Substitutions in a nanobody designed against Mini-ribonuclease 3

The target is Mini-ribonuclease 3 from a Clostridiales bacterium: MESKDATQLNSLTLAFLGDAVFTLFVREKLVTEHDCKSGRLHKMASDYVCAASQARMLEGITPVLTEEEKEVARRCRNCHNPSHAKNAALSDYKKATALEGVLGFLRLTGQNERLNELMNKCTGIIDGGNGNE

The starting nanobody, numbered sequentially rather than by an antibody scheme: QVQLVESGGGLVRTGGSLRLSCAASGSILRDSSVKWYRQAPGLQREWIATIEDDGRTYYASSVEGRFTGSRENEETVYLYLNNLEPEDTAVYYCEVFDLDEIDFYWGQGTQVTVSS

Co-folded model of the target and the binder:
């Protein structure tokens, strides 16, 4: 799918896909790096995919986003169903949805090298602690 | 156009205290994380504190226990500087992430000078 067509897609669709894409990346990373039971892997994965962590990831990668990626992020930030709002700050939820929207966009447009670059930076932010770096 | 204004700096003696403020036009601070940095002459900016929109706070080890961040209202974030040392002399900046623009903004800074 070309980027101009994907840019016009419903922003819920982009974030829906991005959630799965990032979860897959995280699970692959954890399985590759750890030799432990699947229950432990699920707990470790939640540290990357929770709204608070994804909010830090969005902030941390913002300096390297292209204008097109920022436009996608802006479009997606307000569109996600807040089914888990009780467990996360509203701003964390909006940032996480914006991040997922960008990742979904890159996946649908076949920008897999860029997608992997950003996902590696995202996990690096959590591994390094402070997202401001 | 977002305007961030740091204030509250000044000259104090070792052991003194100051309260810095980060104020913004509009309601940007309500939904934004605020980070504090400082820059001493000839050095790179150093992160010192983060005050999240929900009140969670994080501190660099160099200031933990002496500096406290707080959100006392939706328009202003504070950084309380206690037990100041000459090494704390720097220009202090606040940084805000603007979710509407997907970008960061900085103020012009406020000078803190700690004399022996």
């Amino acid at each position: 799918m070309e980027s101009k067509d994907a840019t016009q897609l419903n922003s819920l669709t982009l974030a829906f896909l991005g959630d799965a894409v990032f979860t897959l990346f995280v699970r692959e990373k954890l399985v590759t790096e750890h030799d432990c039971k699947s229950g432990r892997l699920h707990k470790m994965a939640s540290d990357y995919v929770c709204a608070a962590s994804q909010a830090r990831m969005l902030e941390g990668i913002t300096p390297v986003l292209t204008e097109e990626e920022k436009e996608v992020a802006r479009r997606c930030r307000n569109c996600h169903n807040p089914s888990h709002a009780k467990n996360a700050a509203l701003s964390d939820y909006k940032k996480a949805t914006a991040l997922e929207g960008v990742l979904g966009f890159l996946r649908l447009t076949g920008q897999n090298e860029r997608l992997n670059e950003l996902m590696n930076k995202c996990t690096g932010i959590i591994d390094g602690g402070n997202g401001n770096e | 156009q977002v305007q961030l204004v740091e204030s509250g700096g000044g000259l104090v003696r070792t052991g003194g205290s100051l309260r810095l403020s980060c104020a913004a036009s509009g309601s940007i601070l309500r939904d934004s994380s605020v980070k504090w940095y400082r820059q001493a002459p000839g050095l790179q900016r150093e992160w010192i504190a983060t005050i999240e929109d929900d009140g969670r706070t994080y501190y660099a080890s160099s200031v933990e226990g002496r500096f406290t961040g707080s959100r006392e209202n939706e328009e202003t974030v504070y950084l309380y500087l206690n037990n100041l040392e000459p090494e704390d002399t720097a220009v202090y900046y606040c940084e805000v992430f603007d979710l509407d623009e997907i970008d960061f903004y900085w103020g012009q800074g406020t000078q803190v000078t700690v004399s022996s």

All structures and binding effects here are model predictions, so experiments might show something different.

1. The R56K variant is predicted to bind the target about as well as the starting design. The binder's R56, in CDR2, forms a salt bridge with target D92, whereas lysine only grazes target N87. The binder's E52 also ends up near the similarly charged D92, and its F104 loses contact with target T62. Since these changes cost so little, keeping a positive charge here may matter more than the exact ion pair. The starting design remains the incumbent.

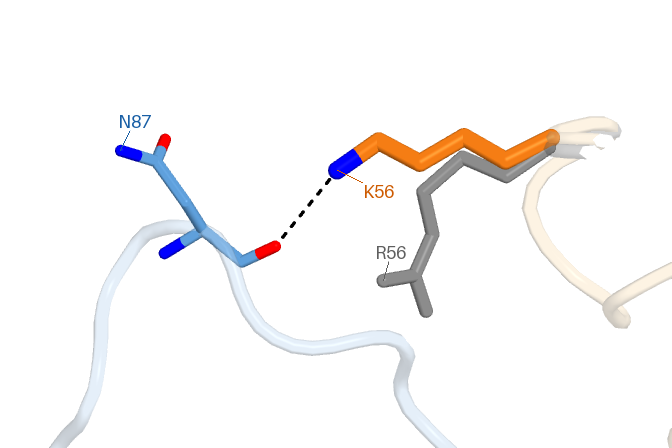
R56K beside target N87, with the old binder overlaid on the new pose, the old side chain in gray, the new one in orange and target residues in blue. These views use one predicted model apiece and draw its polar contacts as dashes; the text goes by what most predictions agree on, which may be fewer bonds.

2. If F104H is applied, predicted binding goes up. In the binder's CDR3, F104 rests against target E59, T62 and P63, along a helix. Histidine keeps those contacts and adds a hydrogen bond to the backbone of E59. This surface is fairly polar, so a somewhat smaller, more polar side chain may suit it better than a phenyl ring. F104H is carried forward in the new incumbent.

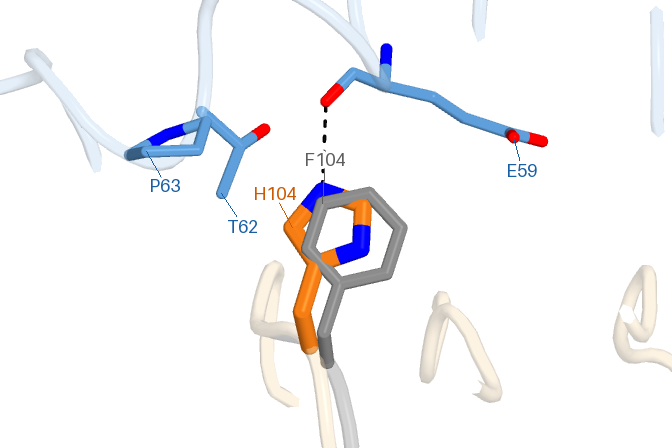
F104H with target E59, T62 and P63.

3. The predicted outcome of F97H is a large loss of binding. The binder's F97, also in CDR3, nestles against target L58, E59, T62 and K95. With histidine, the complex cannot be placed reliably, so there are no new contacts to interpret. The likely explanation is that L58 and the nonpolar parts of the surrounding side chains need a hydrophobic partner. The same swap evidently has opposite effects at positions 97 and 104, and F97 stays.

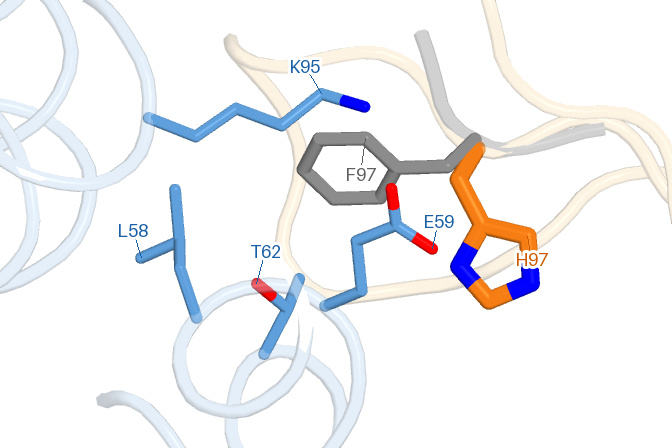
F97H overlaid on the earlier design's pose, with target L58, E59, T62 and K95.

4. For the D100Q/E101R variant, predicted affinity rises relative to the incumbent. In CDR3, D100 has both a backbone hydrogen bond and a salt bridge to target R77, and glutamine keeps only the hydrogen bond. Position 101 makes a backbone hydrogen bond to target R74 as either glutamate or arginine. The contacts do not explain the gain, especially as the loop becomes more positive beside target arginines. Neither substitution can be credited alone, and both join F104H in the incumbent.

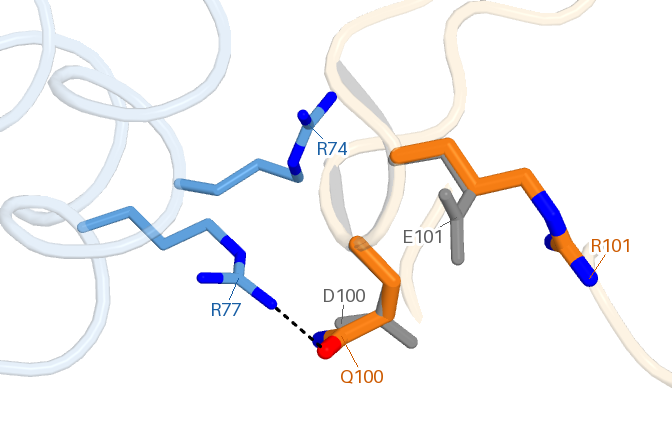
D100Q/E101R with target R74 and R77.

5. Under K35S, predicted affinity goes down sharply. The binder's K35, in CDR1, forms a salt bridge with target E59 and a hydrogen bond to the backbone of E133, the target's last residue. Serine holds no lasting contact with the target, and the nanobody settles in a different position. Lysine's reach and positive charge probably help fix the binder against E59, and a short, neutral side chain offers neither. The incumbent keeps K35.

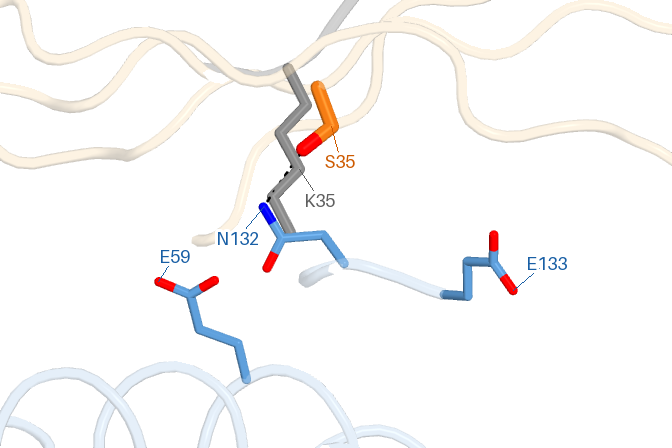
K35S with target E59, N132 and E133.

6. The K35P/D54N variant is expected to be far less able to bind the target. Before the change, the binder's K35 engages target E59 and E133, while D54 in CDR2 only brushes target A89. Afterward, no trustworthy arrangement of the complex emerges. Losing the lysine is the likelier cause, given design 5, and proline may also disturb the local backbone. D54N is not tested alone, so its share is unknown. Neither substitution is kept.

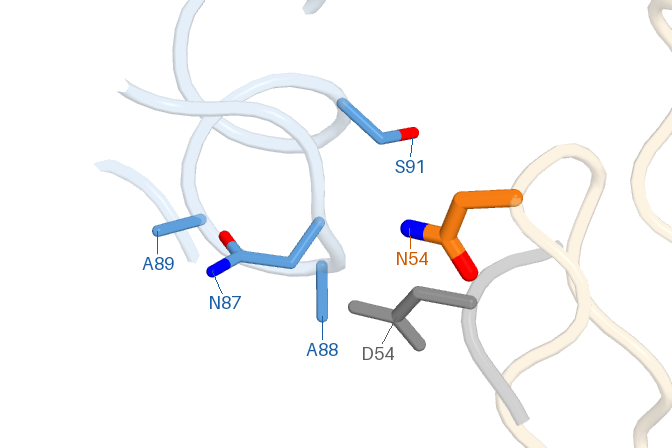
The D54N substitution with target N87, A88, A89 and S91.

7. With T50Y in the binder, binding is predicted to go down. T50, in CDR2, has just a glancing contact with target N132. Tyrosine instead lies against target E59 and hydrogen bonds to it, which looks like an improvement on paper. However, E59 already partners the binder's K35, so a bulky ring might crowd an arrangement that works. The contacts alone do not establish the cause, and T50 is retained.

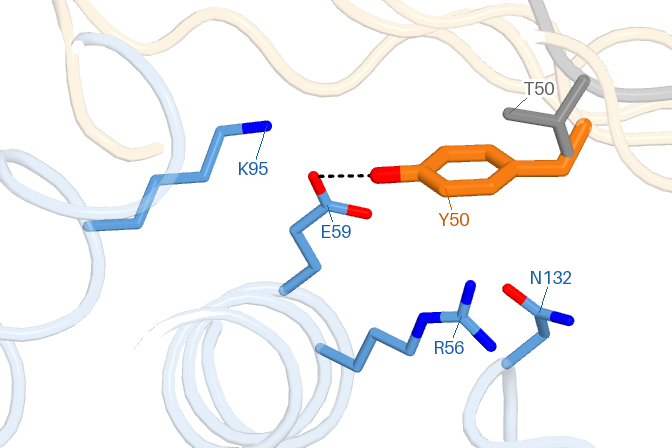
T50Y with the target's R56, E59, K95 and N132.

8. The computed outcome of D54E is a loss of binding. The binder's D54 makes only light contact with A89 in a target loop, and the longer glutamate leans on that alanine more fully. Elsewhere, the binder's E52 no longer sits near the negative target E59. Neither change is obviously harmful, so the contacts leave this result unexplained. The incumbent keeps the shorter aspartate.

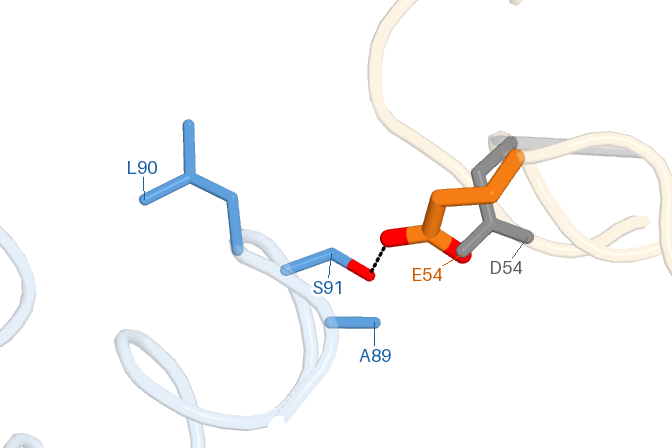
D54E with target A89, L90 and S91.

9. For the K35A variant, predicted affinity falls far below the incumbent's. Alanine replaces neither the salt bridge to target E59 nor the hydrogen bond to E133, and finds no stable partner of its own. The binder moves on the target, and its framework residue W47 comes away from target N132. Together with the serine result, this suggests that the lysine helps orient the whole nanobody. K35 stays.

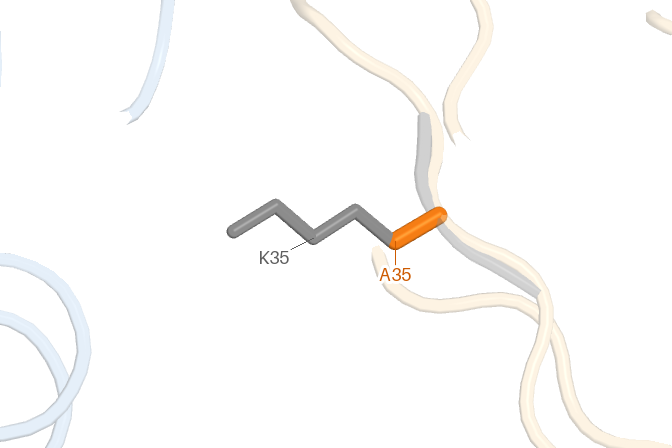
K35A, with the old binder overlaid on the new pose.

10. Under Q100S/D103V, affinity is predicted to go down. Serine at CDR3 position 100 preserves the backbone hydrogen bond that glutamine makes to target R77. At 103, aspartate's salt bridge to target K70 disappears, and valine only skims target T62. Removing the lysine's acidic partner is the more visible cost, although the paired substitutions prevent a firm assignment. The incumbent is unchanged.

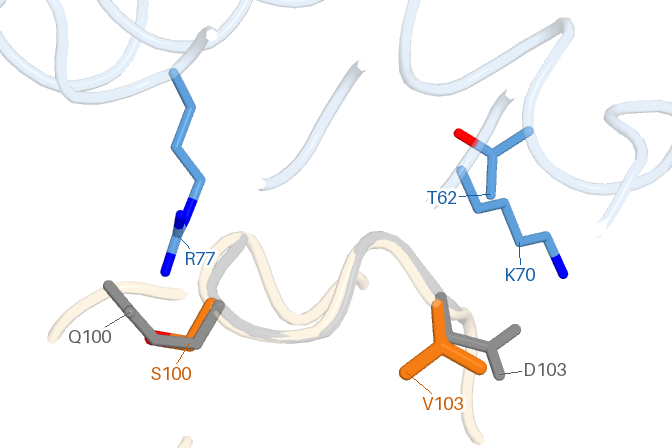
Q100S/D103V with target T62, K70 and R77.

11. The R56D variant is predicted to be less able to bind the target. The binder's R56 pairs with target D92, while aspartate makes no persistent contact. The hydrogen bond from the binder's S33 to target E59 is also lost, and the binder's E52 is no longer close to E59. Since lysine is tolerated at 56, the drop plausibly comes from replacing a positive charge with a negative one near an acidic target residue. Arginine is kept.

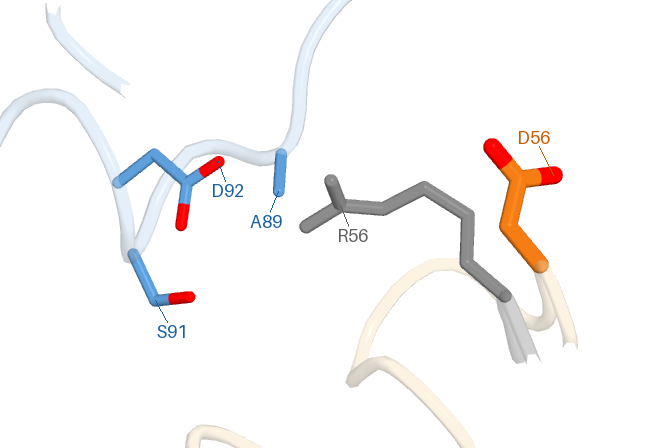
R56D with target A89, S91 and D92.

12. If D103E is applied, predicted binding stays about flat. Glutamate keeps the salt bridge that the binder's D103 makes with target K70, and its longer chain also lies along that lysine. It comes near target E67 as well, where the two negative charges may offset any benefit from the added contact. Either acid seems acceptable at this CDR3 position, and the incumbent retains D103.

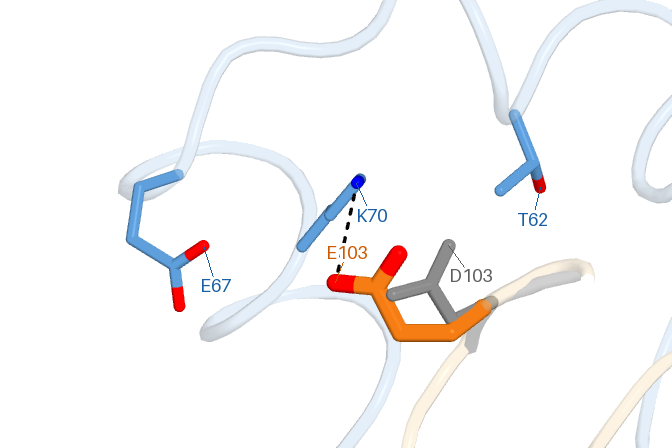
D103E with target T62, E67 and K70.

13. The expected outcome of R56H is a loss of binding. Histidine gives up the arginine's salt bridge to target D92 without settling against anything else, and the binder's E52 is again no longer near target E59. Histidine is shorter than arginine and mostly uncharged at neutral pH. Taken with the lysine and aspartate variants, this points to a preference for a long, positive side chain at binder position 56. R56 stays.

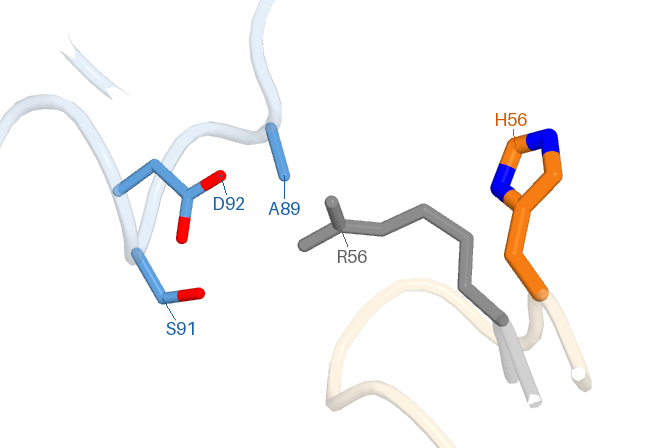
R56H with target A89, S91 and D92.

14. For the R101E/H104F variant, which restores two starting residues in CDR3, modelled affinity falls against the incumbent. Position 101 keeps its backbone hydrogen bond to target R74. Phenylalanine at 104 still covers target E59, T62 and P63 but lacks histidine's hydrogen bond, and the binder's F97 loses touch with target L58. The result agrees with design 2, where histidine beats phenylalanine, but it does not reveal what R101 contributes alone. Neither reversion is adopted.

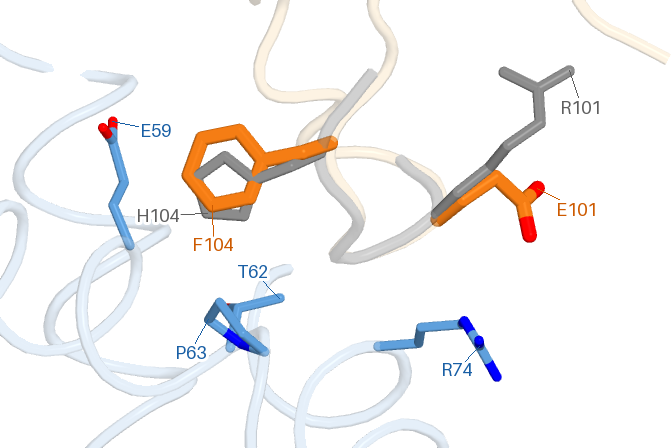
R101E/H104F with target E59, T62, P63 and R74.

15. Under I102L, computed affinity goes down. In the incumbent, I102 in CDR3 fits against target T62, A73 and R74, and leucine retains A73 and R74 but not T62. Other binder residues lose contacts too: F97 with target L58, H104 with target T62, and R101 its backbone hydrogen bond to target R74. The two isomers are similarly hydrophobic, so shape is the probable difference, with isoleucine's branch near the backbone perhaps helping to seat the loop. I102 is kept.

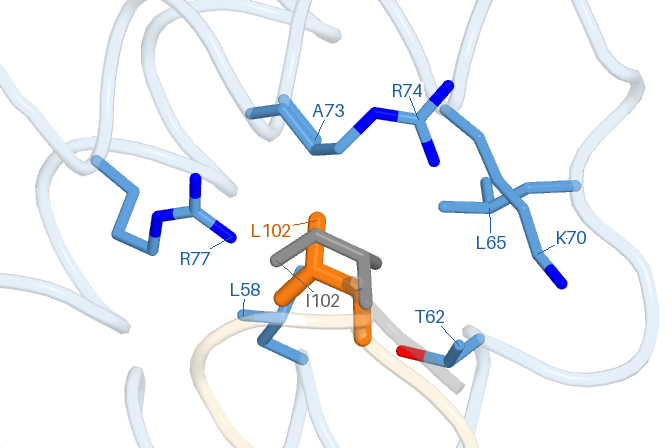
I102L with target L58, T62, K70, A73, R74 and R77.

16. The H104S variant is predicted to be better able to bind the target. Serine gives up histidine's hydrogen bond and packing with target E59, and only lightly meets target T62 and P63. Elsewhere, the binder's T50 gains a hydrogen bond to target N132, and its L99 gains contact with target S91. So the histidine's hydrogen bond is dispensable. The progression from phenylalanine to histidine to serine suggests that less bulk here lets the rest of the interface settle. H104S enters the incumbent.

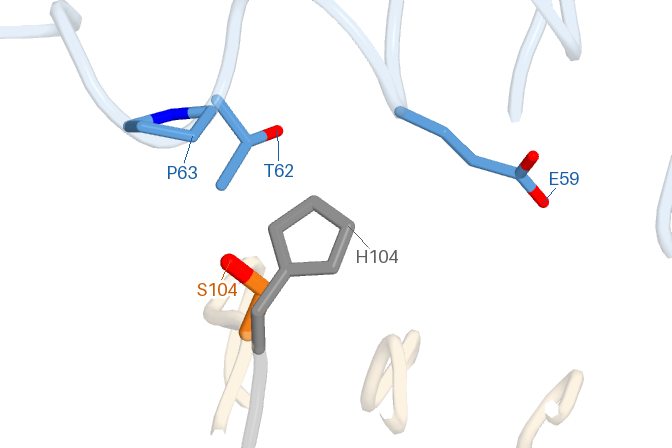
H104S with target E59, T62 and P63.

17. If K35S is applied to this updated incumbent, predicted binding goes down steeply. This time serine does hydrogen bond to target E59, in place of the lysine's salt bridge. Even so, the nanobody is repositioned and its T50 loses the hydrogen bond to target N132. A short, neutral hydrogen bond donor apparently cannot stand in for the long, charged lysine, and K35 is retained.

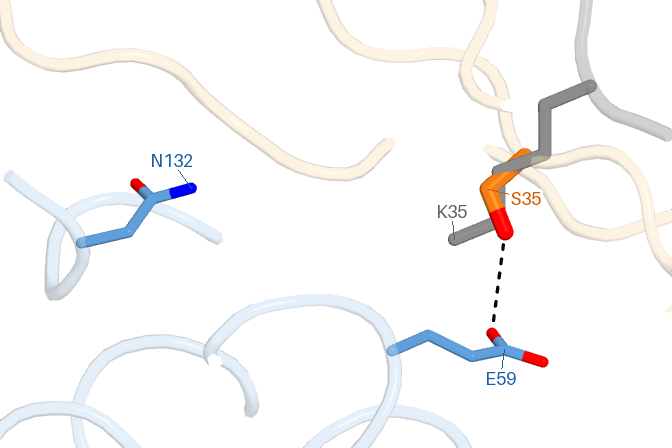
K35S with target E59 and N132.

The best design overall is design 16, which carries D100Q/E101R/F104S relative to the start. It is predicted to bind far better than the starting nanobody, and its interface is modelled with confidence.

Its sequence is: QVQLVESGGGLVRTGGSLRLSCAASGSILRDSSVKWYRQAPGLQREWIATIEDDGRTYYASSVEGRFTGSRENEETVYLYLNNLEPEDTAVYYCEVFDLQRIDSYWGQGTQVTVSS

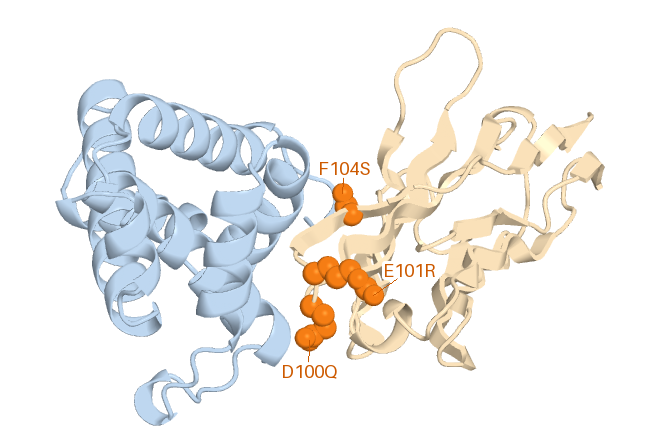
The whole final complex, with the target in pale blue, the binder in pale orange and the side chains that differ from the start as orange spheres.

The predictions favor a binder anchored around target E59. That calls for lysine at binder position 35, with S33 hydrogen bonding to the same glutamate, and a hydrophobic ring at 97 against target L58, E59, T62 and K95. At 102 they prefer isoleucine, which in the final design sits against target K70, A73 and R74. Around this core they favor complementary charges: arginine or lysine at binder position 56, toward target D92, and aspartate or glutamate at 103, opposite target K70.

Binder residues 99 to 101 hold target R74 and R77 through backbone hydrogen bonds, and the Q100/R101 pair is favored over the original acids. Position 104 does best with a small, polar serine. The final model also has the binder's W47, T50 and Y58 against target N132, its D53 hydrogen bonded to target S91, and its E52 paired with the target's R56 and K95, though of these only T50 is varied.

Above all, the predictions argue against shortening and neutralizing K35 or putting histidine at 97. They also disfavor aspartate or histidine at 56, leucine at 102, a ring at 104, and the larger tyrosine at 50 or glutamate at 54, even where the bigger side chain makes more contact with the target.